User: The target is an alpha/beta fold hydrolase from Microtetraspora fusca: MERFHLVGHSLGAVVALAAAGTRPERVLSLVAHAGWARTDPWMAFQMDLWIRLVRVDRELLARLLQVTAMGDDTLRARDLADFEQAAAGFAALMDGTEAGFVRQARADIDVDITALLPKITAPTLIISSAHDRIVPPHHQRELAASIPRADLVSLPGGHGLPFENPDLFVSTIVDHLVADGVTASAGHVSA

The starting design is a 65-residue minibinder: PLNFRFRVEVIPIKIGGEKTKLLIFSIDFDDDVEVYDIENIDEIIEAAEKAADDDDDDDDVIDLD

The predicted pose of the binder on its target:
């Protein structure tokens, strides 16, 4: 049967983790950025706020996301005009997609893949963003602790790291994909 | 069961001379992406296998070295 390398970000990371735990024989390697095992009350409260805001005024949600989804370096580099422009741009992109955003946020609230994590046999890289205010780093520490063959890396940036620094994000993923441990397959143990 | 939107992209790649495939899971809010239940991982894997059959051209393979 054909096997695959998996990469995911945010809820996409949760899906990739679930696939690797459900069908470990199909997965050669795994990279998960900004994923989590189980939604806690902190995350659920924030995602409920998103749902309430997008129903009232998508521009208000866009403003909140500009300050919570980006990392410190991105935020410190922006002046007020930059903030207004970024918020207006995101609000415009959401026009006509609010229902999809609400479905996404509701799915996030109900995530619990904790039981699948010990079943993941693939060499796994867990990428945490140091300034993630949406899925804070303790979630990625929990993932790395629960997965048998996991490495954890902390990168500068926020939840939006793939947008903030795509070159660093891609190079980190590629380094994992080409590493000897990944190409030699899961289960290798140093003596 | 939860129905939500995410995109699965299948990218043919080459590592150490061996052809393989990378599946990228990302979030999309557009109505035209496929909707998967997170409990239906087998459907996701079957879709990836089918997409791979359509992309057997060596010219599309990304060599990662």
């Amino acid at each position: 049967m054909e096997r695959f390398h998996l990469v995911g970000h945010s809820l996409g990371a949760v899906v990739a983790l679930a696939a690797a735990g459900t069908r470990p024989e199909r997965v050669l390697s795994l990279v998960a950025h900004a994923g989590w095992a189980r939604t806690d009350p902190w995350m659920a409260f924030q995602m409920d706020l998103w749902i309430r805001l997008v129903r009232v005024d998508r521009e208000l949600l866009a403003r909140l996301l500009q300050v919570t989804a980006m990392g410190d370096d991105t935020l410190r580099a922006r002046d007020l005009a930059d903030f207004e422009q970024a918020a207006a741009g995101f609000a415009a992109l959401m026009d006509g997609t609010e229902a999809g955003f609400v479905r996404q946020a509701r799915a996030d609230i109900d995530v619990d893949i904790t039981a699948l994590l010990p079943k993941i046999t693939a060499p796994t890289l867990i990428i945490s963003s140091a300034h993630d205010r949406i899925v804070p780093p303790h979630h990625q520490r929990e993932l790395a602790a629960s997965i048998p063959r996991a490495d954890l890396v902390s990168l500068p940036g926020g939840h939006g790291l793939p947008f903030e620094n795509p070159d660093l994000f891609v190079s980190t993923i590629v380094d994992h994909l080409v590493a000897d441990g990944v190409t030699a397959s899961a289960g290798h143990v140093s003596a | 069961p939860l129905n939500f939107r995410f995109r699965v992209e299948v990218i043919p790649i080459k590592i150490g001379g061996e052809k393989t495939k990378l599946l990228i899971f990302s979030i999309d809010f557009d109505d035209d992406v496929e909707v998967y239940d997170i409990e239906n991982i087998d459907e996701i894997i079957e879709a990836a296998e089918k997409a791979a059959d359509d992309d057997d051209d060596d010219d599309d393979v990304i060599d990662l070295d």

Where do they meet?

Model: The binder's second strand pairs with the target's strand from His5 to His9. Its side chains cover a largely hydrophobic target helix, from Leu11 to Thr22, and reach another around Gly100 to Ala107. All structures and outcomes here are computed, with no experimental check.

User: What happens with valine in place of the binder's Leu2, which touches target Ala107, and methionine in place of Phe25, which touches target Leu6, Gly12, Val15 and Ala16?

Model: Predicted binding is about the same, so the start remains the working design. Val2 adds target Asp110, while Met25 loses target Leu6 and a backbone hydrogen bond to His9. Methionine may cover the helix well enough.

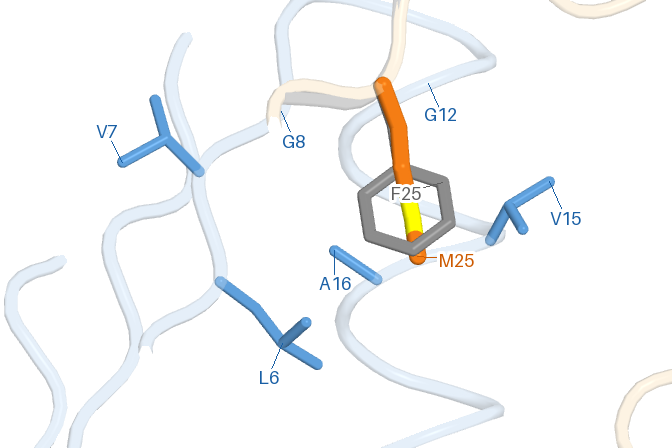
Methionine (orange) in place of Phe25 (gray), with target residues including Gly12 and Val15 in blue. Each close-up shows one of several predicted models, with close polar atoms joined by dashes; the text counts only contacts that most of the models share.

User: What about leucine in place of Phe25, aspartate in place of Thr20, beside target His5, and valine in place of Ile41, against target Ala19 and Thr22?

Model: That is a predicted loss. Asp20 hydrogen-bonds to target His5 and Val41 keeps its partners, but Leu25 misses target Leu6 and Ala16. Thinner hydrophobic packing may be responsible.

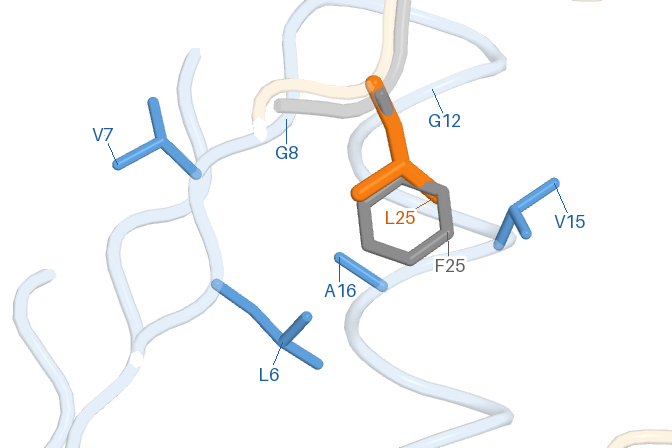
Leucine in place of Phe25, near target Leu6 and Ala16.

User: And leucine in place of Phe25 with arginine in place of Lys21, which touches target Phe4 and forms a salt bridge with Glu2?

Model: This variant is predicted to bind more weakly. Arg21 keeps the salt bridge but leaves target Phe4, and Leu25 misses target Leu6. Leucine is common to both losses, though never tested alone.

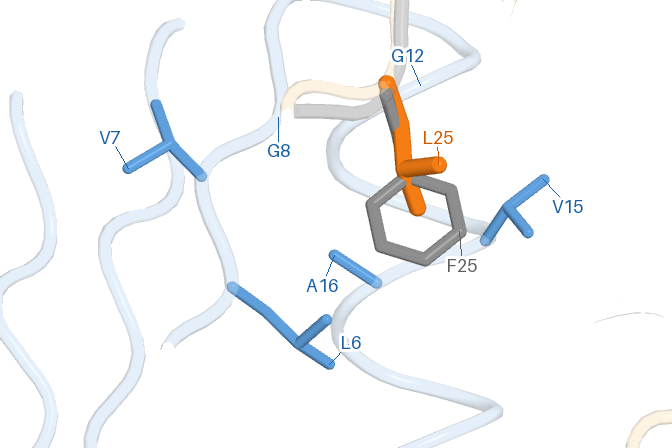
Leucine in place of Phe25, near target Gly12 and Val15.

User: Suppose it has isoleucine in place of Phe25, leucine in place of the binder's Phe4, on target Leu11, Val15 and Ala107, and asparagine in place of Ala52, which grazes target Glu2?

Model: Predicted binding hardly changes. The binder's Leu4 loses target Val15, Asn52 has no lasting contact, and Ile25 loses target Leu6. Since methionine and isoleucine give up that same contact, it cannot by itself explain the leucine results.

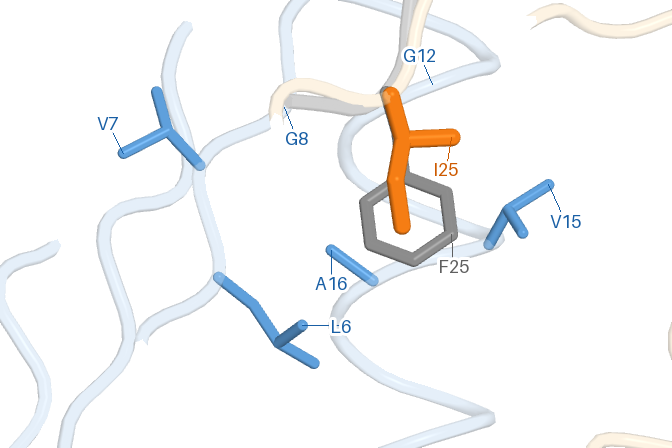
Isoleucine in place of Phe25, near target Val15 and Ala16.

User: How about arginine in place of Lys14, off the interface, and phenylalanine in place of Leu23, against target Phe4 and Leu6?

Model: There is no real predicted gain or loss, so neither is kept. Arg14 stays clear of the target. Phe23 retains leucine's partners and its backbone bonds to target His5 and Val7, suggesting room for a ring.

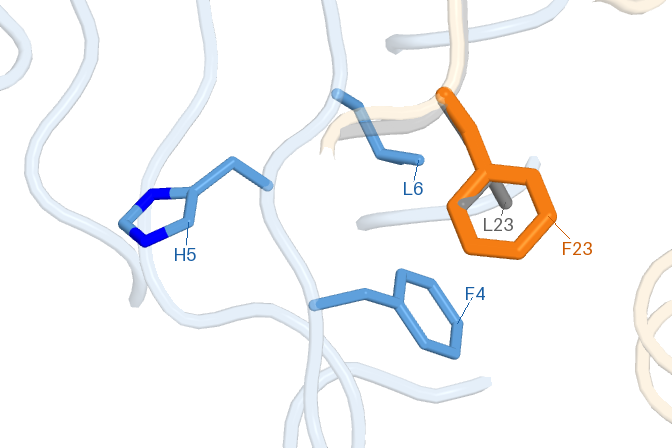
Phenylalanine in place of Leu23, beside target Phe4 and Leu6.

User: What if phenylalanine in place of Leu23 comes with leucine in place of Phe6, on target Val15, and isoleucine in place of Val35, which has no lasting contact?

Model: Predicted binding is stronger, and this becomes the working design. Phe23 and the binder's Leu6 keep their partners. Ile35 reaches target Arg103, which trades a salt bridge with binder Asp31 for a hydrogen bond with binder Asn3. Phe23 brought no gain before, so the other substitutions, or the combination, probably matter.

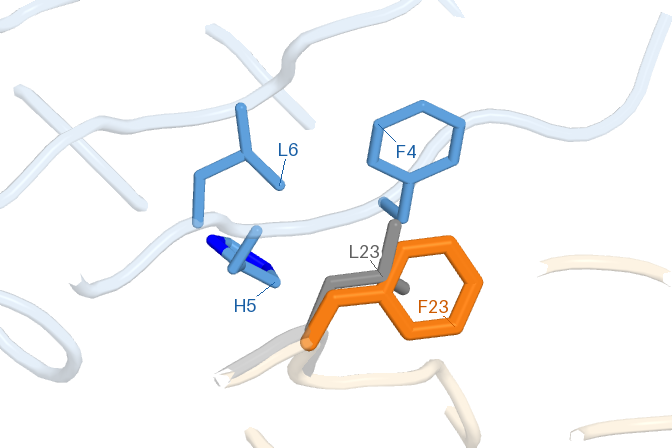
Phenylalanine in place of Leu23, beside target Phe4, His5 and Leu6.

User: Take arginine in place of Lys21, paired with target Glu2, valine in place of Leu22, along target His5, Leu6 and Val7, and arginine in place of Phe29, on target Gly100, Phe101 and Gln104. What follows?

Model: A large predicted loss. Arg21 keeps the salt bridge and Arg29 hydrogen-bonds to target Gln104, but Val22 loses target Leu6, and the binder's Phe4 leaves target Leu11 and Ala107. Reduced packing and a charge beside target Phe101 could both contribute.

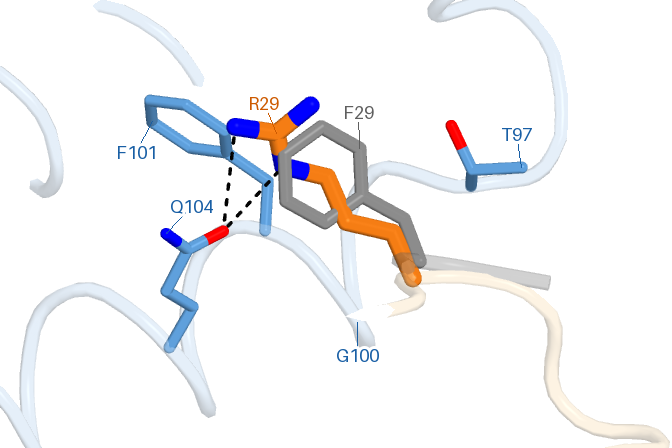
Arginine in place of Phe29, near target Phe101 and Gln104.

User: And leucine in place of Glu18, which lacks steady contacts, phenylalanine in place of Leu22, on the target strand, and methionine in place of Ile41, on target Ala18, Ala19 and Thr22?

Model: Predicted binding is far weaker. The binder has no reliable modelled position, so contacts cannot explain the result.

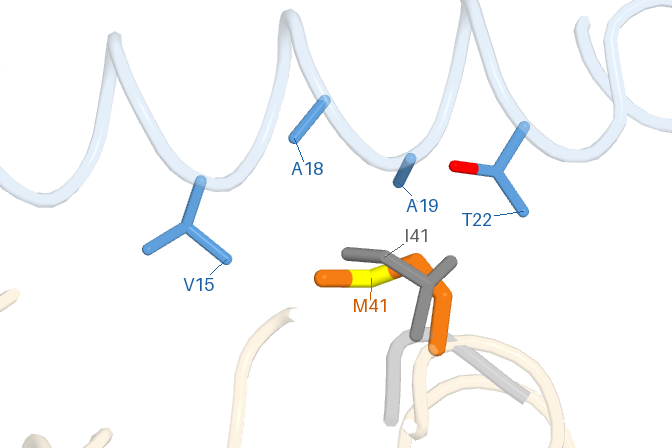
Methionine in place of Ile41, with target Ala18, Ala19 and Thr22.

User: What about serine in place of Glu18 and histidine in place of Phe29, the ring on target Gly100, Phe101 and Gln104?

Model: Predicted binding holds level, and the working design stands. Ser18 touches target His188. His29 keeps the old partners, adds target Thr97, and hydrogen-bonds to Gln104 and the Gly100 backbone. Another flat ring seems able to stand in.

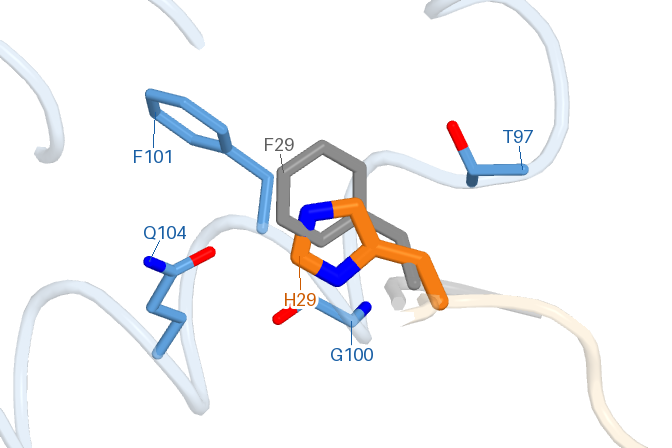
Histidine in place of Phe29, near target Thr97, Gly100 and Gln104.

User: How does it fare with isoleucine in place of Lys21, target Glu2's partner, and glutamine in place of Phe23, on target Phe4 and Leu6?

Model: It is predicted to bind much more weakly. Ile21 trades the salt bridge for contact with target Phe4, and binder residues 22 and 23 both lose target Leu6. The backbone bonds survive, so a polar amide on this hydrophobic patch is a plausible cause, though not an isolated one.

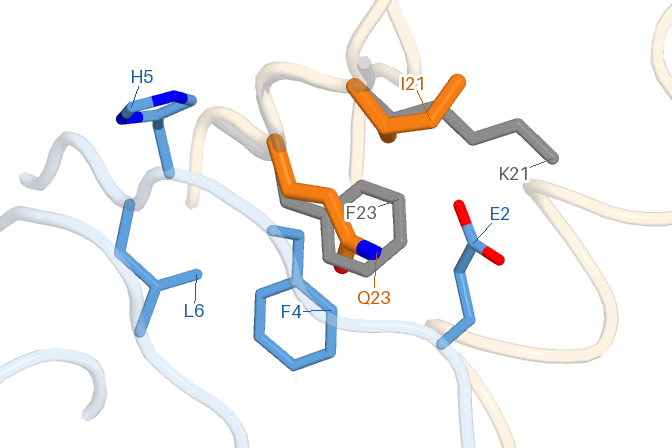
Glutamine in place of Phe23 and isoleucine in place of Lys21, near target Glu2, Phe4 and Leu6.

User: And histidine in place of Leu2, on target Ala107, Asp110 and Val111, with glycine in place of Phe29, against target Gly100, Phe101 and Gln104?

Model: The result is a predicted loss. His2 only grazes target Ala107, and Gly29, with no side chain, only brushes target Thr97. Losing both packing patches probably accounts for it.

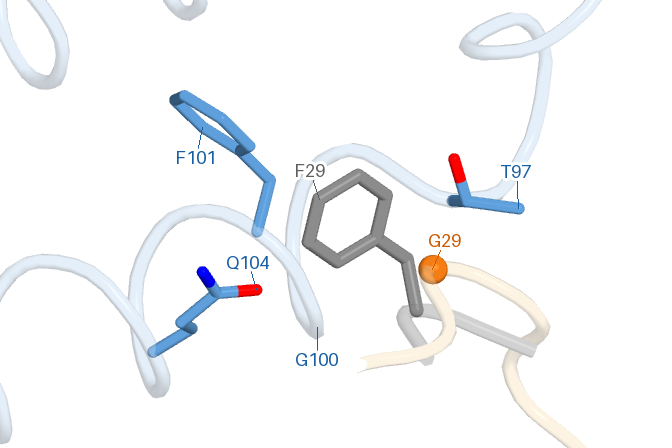
Glycine in place of Phe29, near target Thr97 and Phe101.

User: What about proline in place of Lys21, which pairs with target Glu2, and serine in place of Asp28, which has no steady partner?

Model: This variant is predicted to bind more tightly and becomes the working design. Pro21 gives up the salt bridge, rests on target Phe4 and keeps the backbone bond to His5. Ser28 makes no lasting contact. Isoleucine also reached target Phe4, so any benefit from proline may involve its rigid backbone.

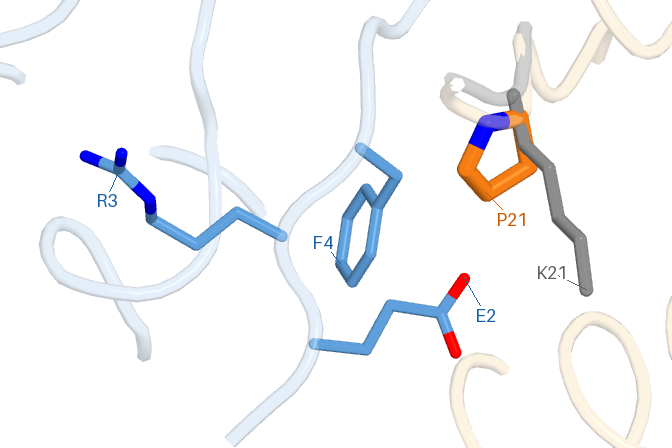
Proline in place of Lys21, beside target Glu2 and Phe4.

User: Consider glycine in place of Pro1, grazing target Ala107 and Asp110, lysine in place of Asn3, hydrogen-bonded to target Arg103, and lysine in place of Phe29, on target Gly100 and Phe101. What changes?

Model: Predicted binding is weaker. Gly1 loses contact, Lys3 loses the hydrogen bond, and the binder's Phe4 leaves target Leu11 and Ala107. Lys29 keeps its partners but, like arginine, may be a poor substitute for a ring.

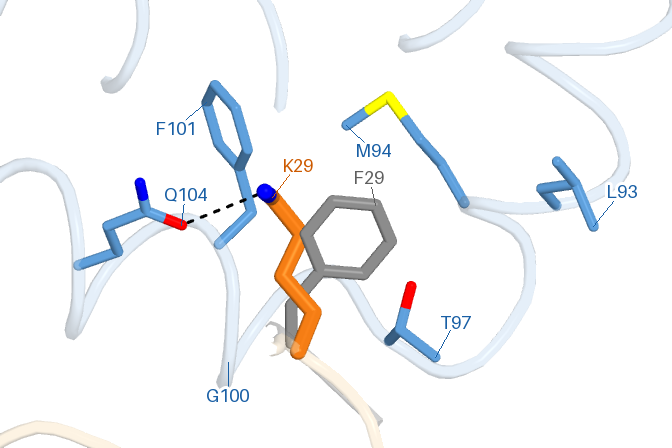
Lysine in place of Phe29, near target Met94, Gly100 and Phe101.

User: And tyrosine in place of Arg5, close to the like-charged target Arg103, with alanine in place of Glu43, off the interface?

Model: That gives a predicted loss. Tyr5 removes the charge pairing and lies against target Gly100, Arg103 and Gln104, while Ala43 stays clear. Elsewhere, binder Asn3 loses target Arg103 and binder Ile27 loses target Gln104, so the ring may disturb its neighbors.

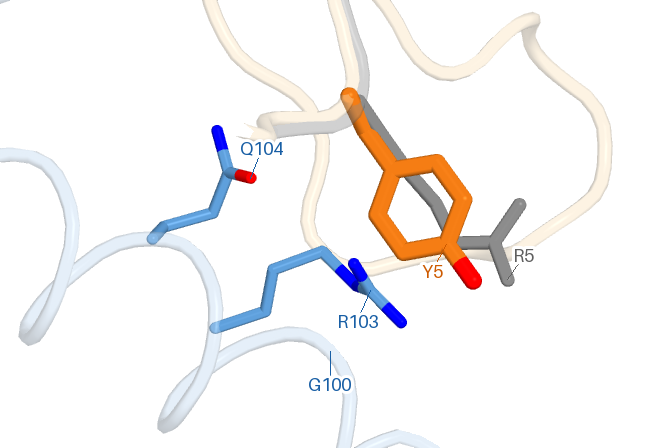
Tyrosine in place of Arg5, near target Gly100, Arg103 and Gln104.

User: What of asparagine in place of the binder's Phe4, on target Leu11, Val15 and Ala107, alanine in place of Thr20, on target His5 and Leu28, and glutamine in place of Ile38, on target Val14, Val15 and Ala18?

Model: The predicted loss is large. Asn4 makes no lasting contact, and Ala20 and Gln38 only skim the target. Two polar amides replace hydrophobic cover on the target helix, probably leaving it exposed.

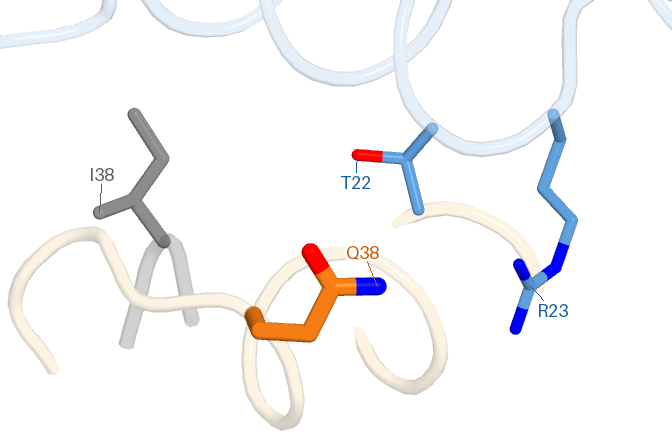
Glutamine in place of Ile38, near target Thr22 and Arg23, with the old binder laid onto the new pose.

User: How about lysine in place of Pro21, on target Phe4, and leucine in place of Glu49, which forms a salt bridge with target Arg26?

Model: The pair is predicted to bind more weakly. Lys21 regains the salt bridge with target Glu2, while Leu49 trades its own for contact with target Glu2 and Phe4. This fits a preference for proline, but the lost Arg26 pairing could equally explain it.

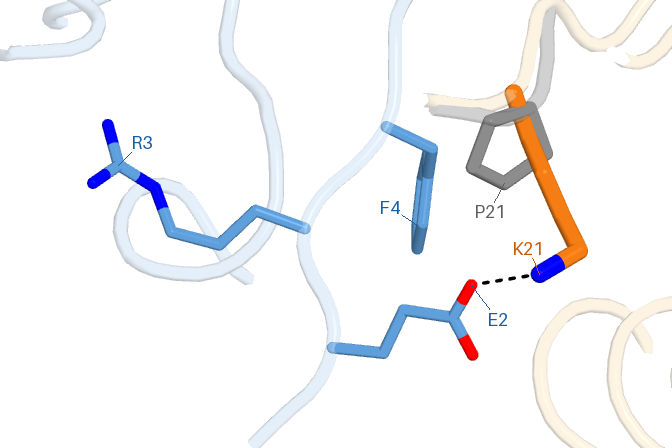
Lysine in place of Pro21, beside target Glu2 and Phe4.

User: And phenylalanine in place of Leu2, on target Ala107 and Asp110, asparagine in place of Glu18, hydrogen-bonded to target His188, and tyrosine in place of Ile41, on target Ala18, Ala19 and Thr22?

Model: Predicted binding is much weaker. Phe2 keeps its partners, Asn18 loses the hydrogen bond, and Tyr41 exchanges target Ala19 for Leu116. Every replacement of Ile41 accompanies a loss, hinting at a shape-sensitive spot, though none comes alone.

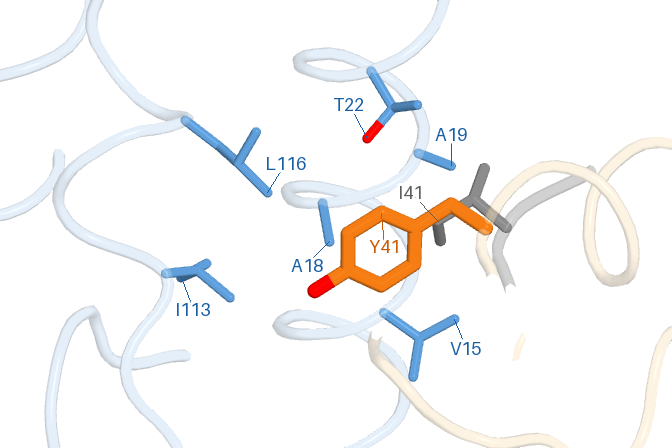
Tyrosine in place of Ile41, near target Ala19, Thr22 and Leu116.

User: What happens with arginine in place of Thr20, on target His5 and Leu28, and proline in place of Ile27, on target Leu11 and Gln104?

Model: It is a predicted gain, and both enter the working design. Arg20 keeps target Leu28 but sits near the like-charged Arg3. Pro27 nestles against target His9, Ser10 and Leu11, while the backbones of binder Arg5 and Ser28 hydrogen-bond to target Gln104. Proline may set a favorable bend here, although its effect is not isolated.

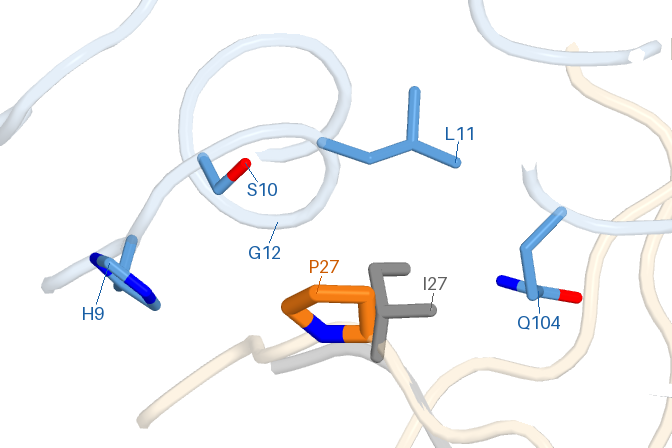
Proline in place of Ile27, near target His9, Ser10, Leu11 and Gln104.

User: Which design is best overall?

Model: That one, predicted to bind far more tightly than the start, with a confidently modelled interface. It carries the new Leu6, Arg20, Pro21, Phe23, Pro27, Ser28 and Ile35: PLNFRLRVEVIPIKIGGEKRPLFIFSPSFDDDVEIYDIENIDEIIEAAEKAADDDDDDDDVIDLD

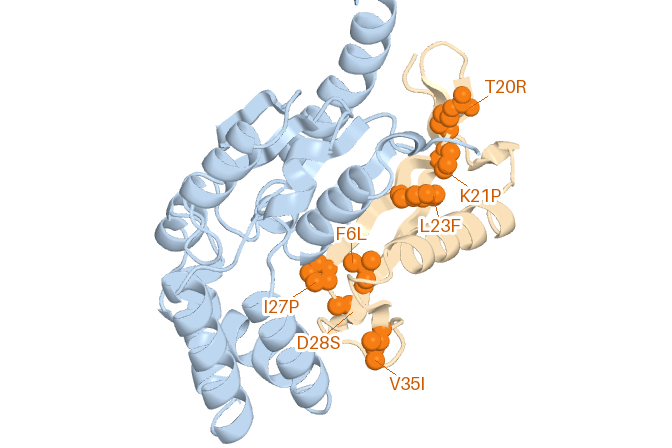
The final complex, target pale blue and binder pale orange, with side chains that differ from the start as orange spheres.

User: So what does this target want from a binder?

Model: The predictions favor a strand paired with target His5, Val7 and His9 through binder positions 21, 23 and 25. They favor leucine at 22, phenylalanine or leucine at 23, and prolines at 21 and 27. Position 25 suits phenylalanine and tolerates methionine or isoleucine.

The target helix from Leu11 to Thr22 appears to want hydrophobic cover from binder positions 4, 6, 38 and 41, with isoleucine at 41. Binder position 29 favors a flat ring against target Gly100 and Phe101, and position 2 a small or medium hydrophobe on target Ala107. Binder Asp42 and Glu49 pair with target Arg23 and Arg26.

Since substitutions come in groups, individual preferences remain inferences. The predictions disfavor polar amides at binder positions 4, 23 and 38, leucine at 25, tyrosine at 5, methionine or tyrosine at 41, and glycine or a positive charge at 29.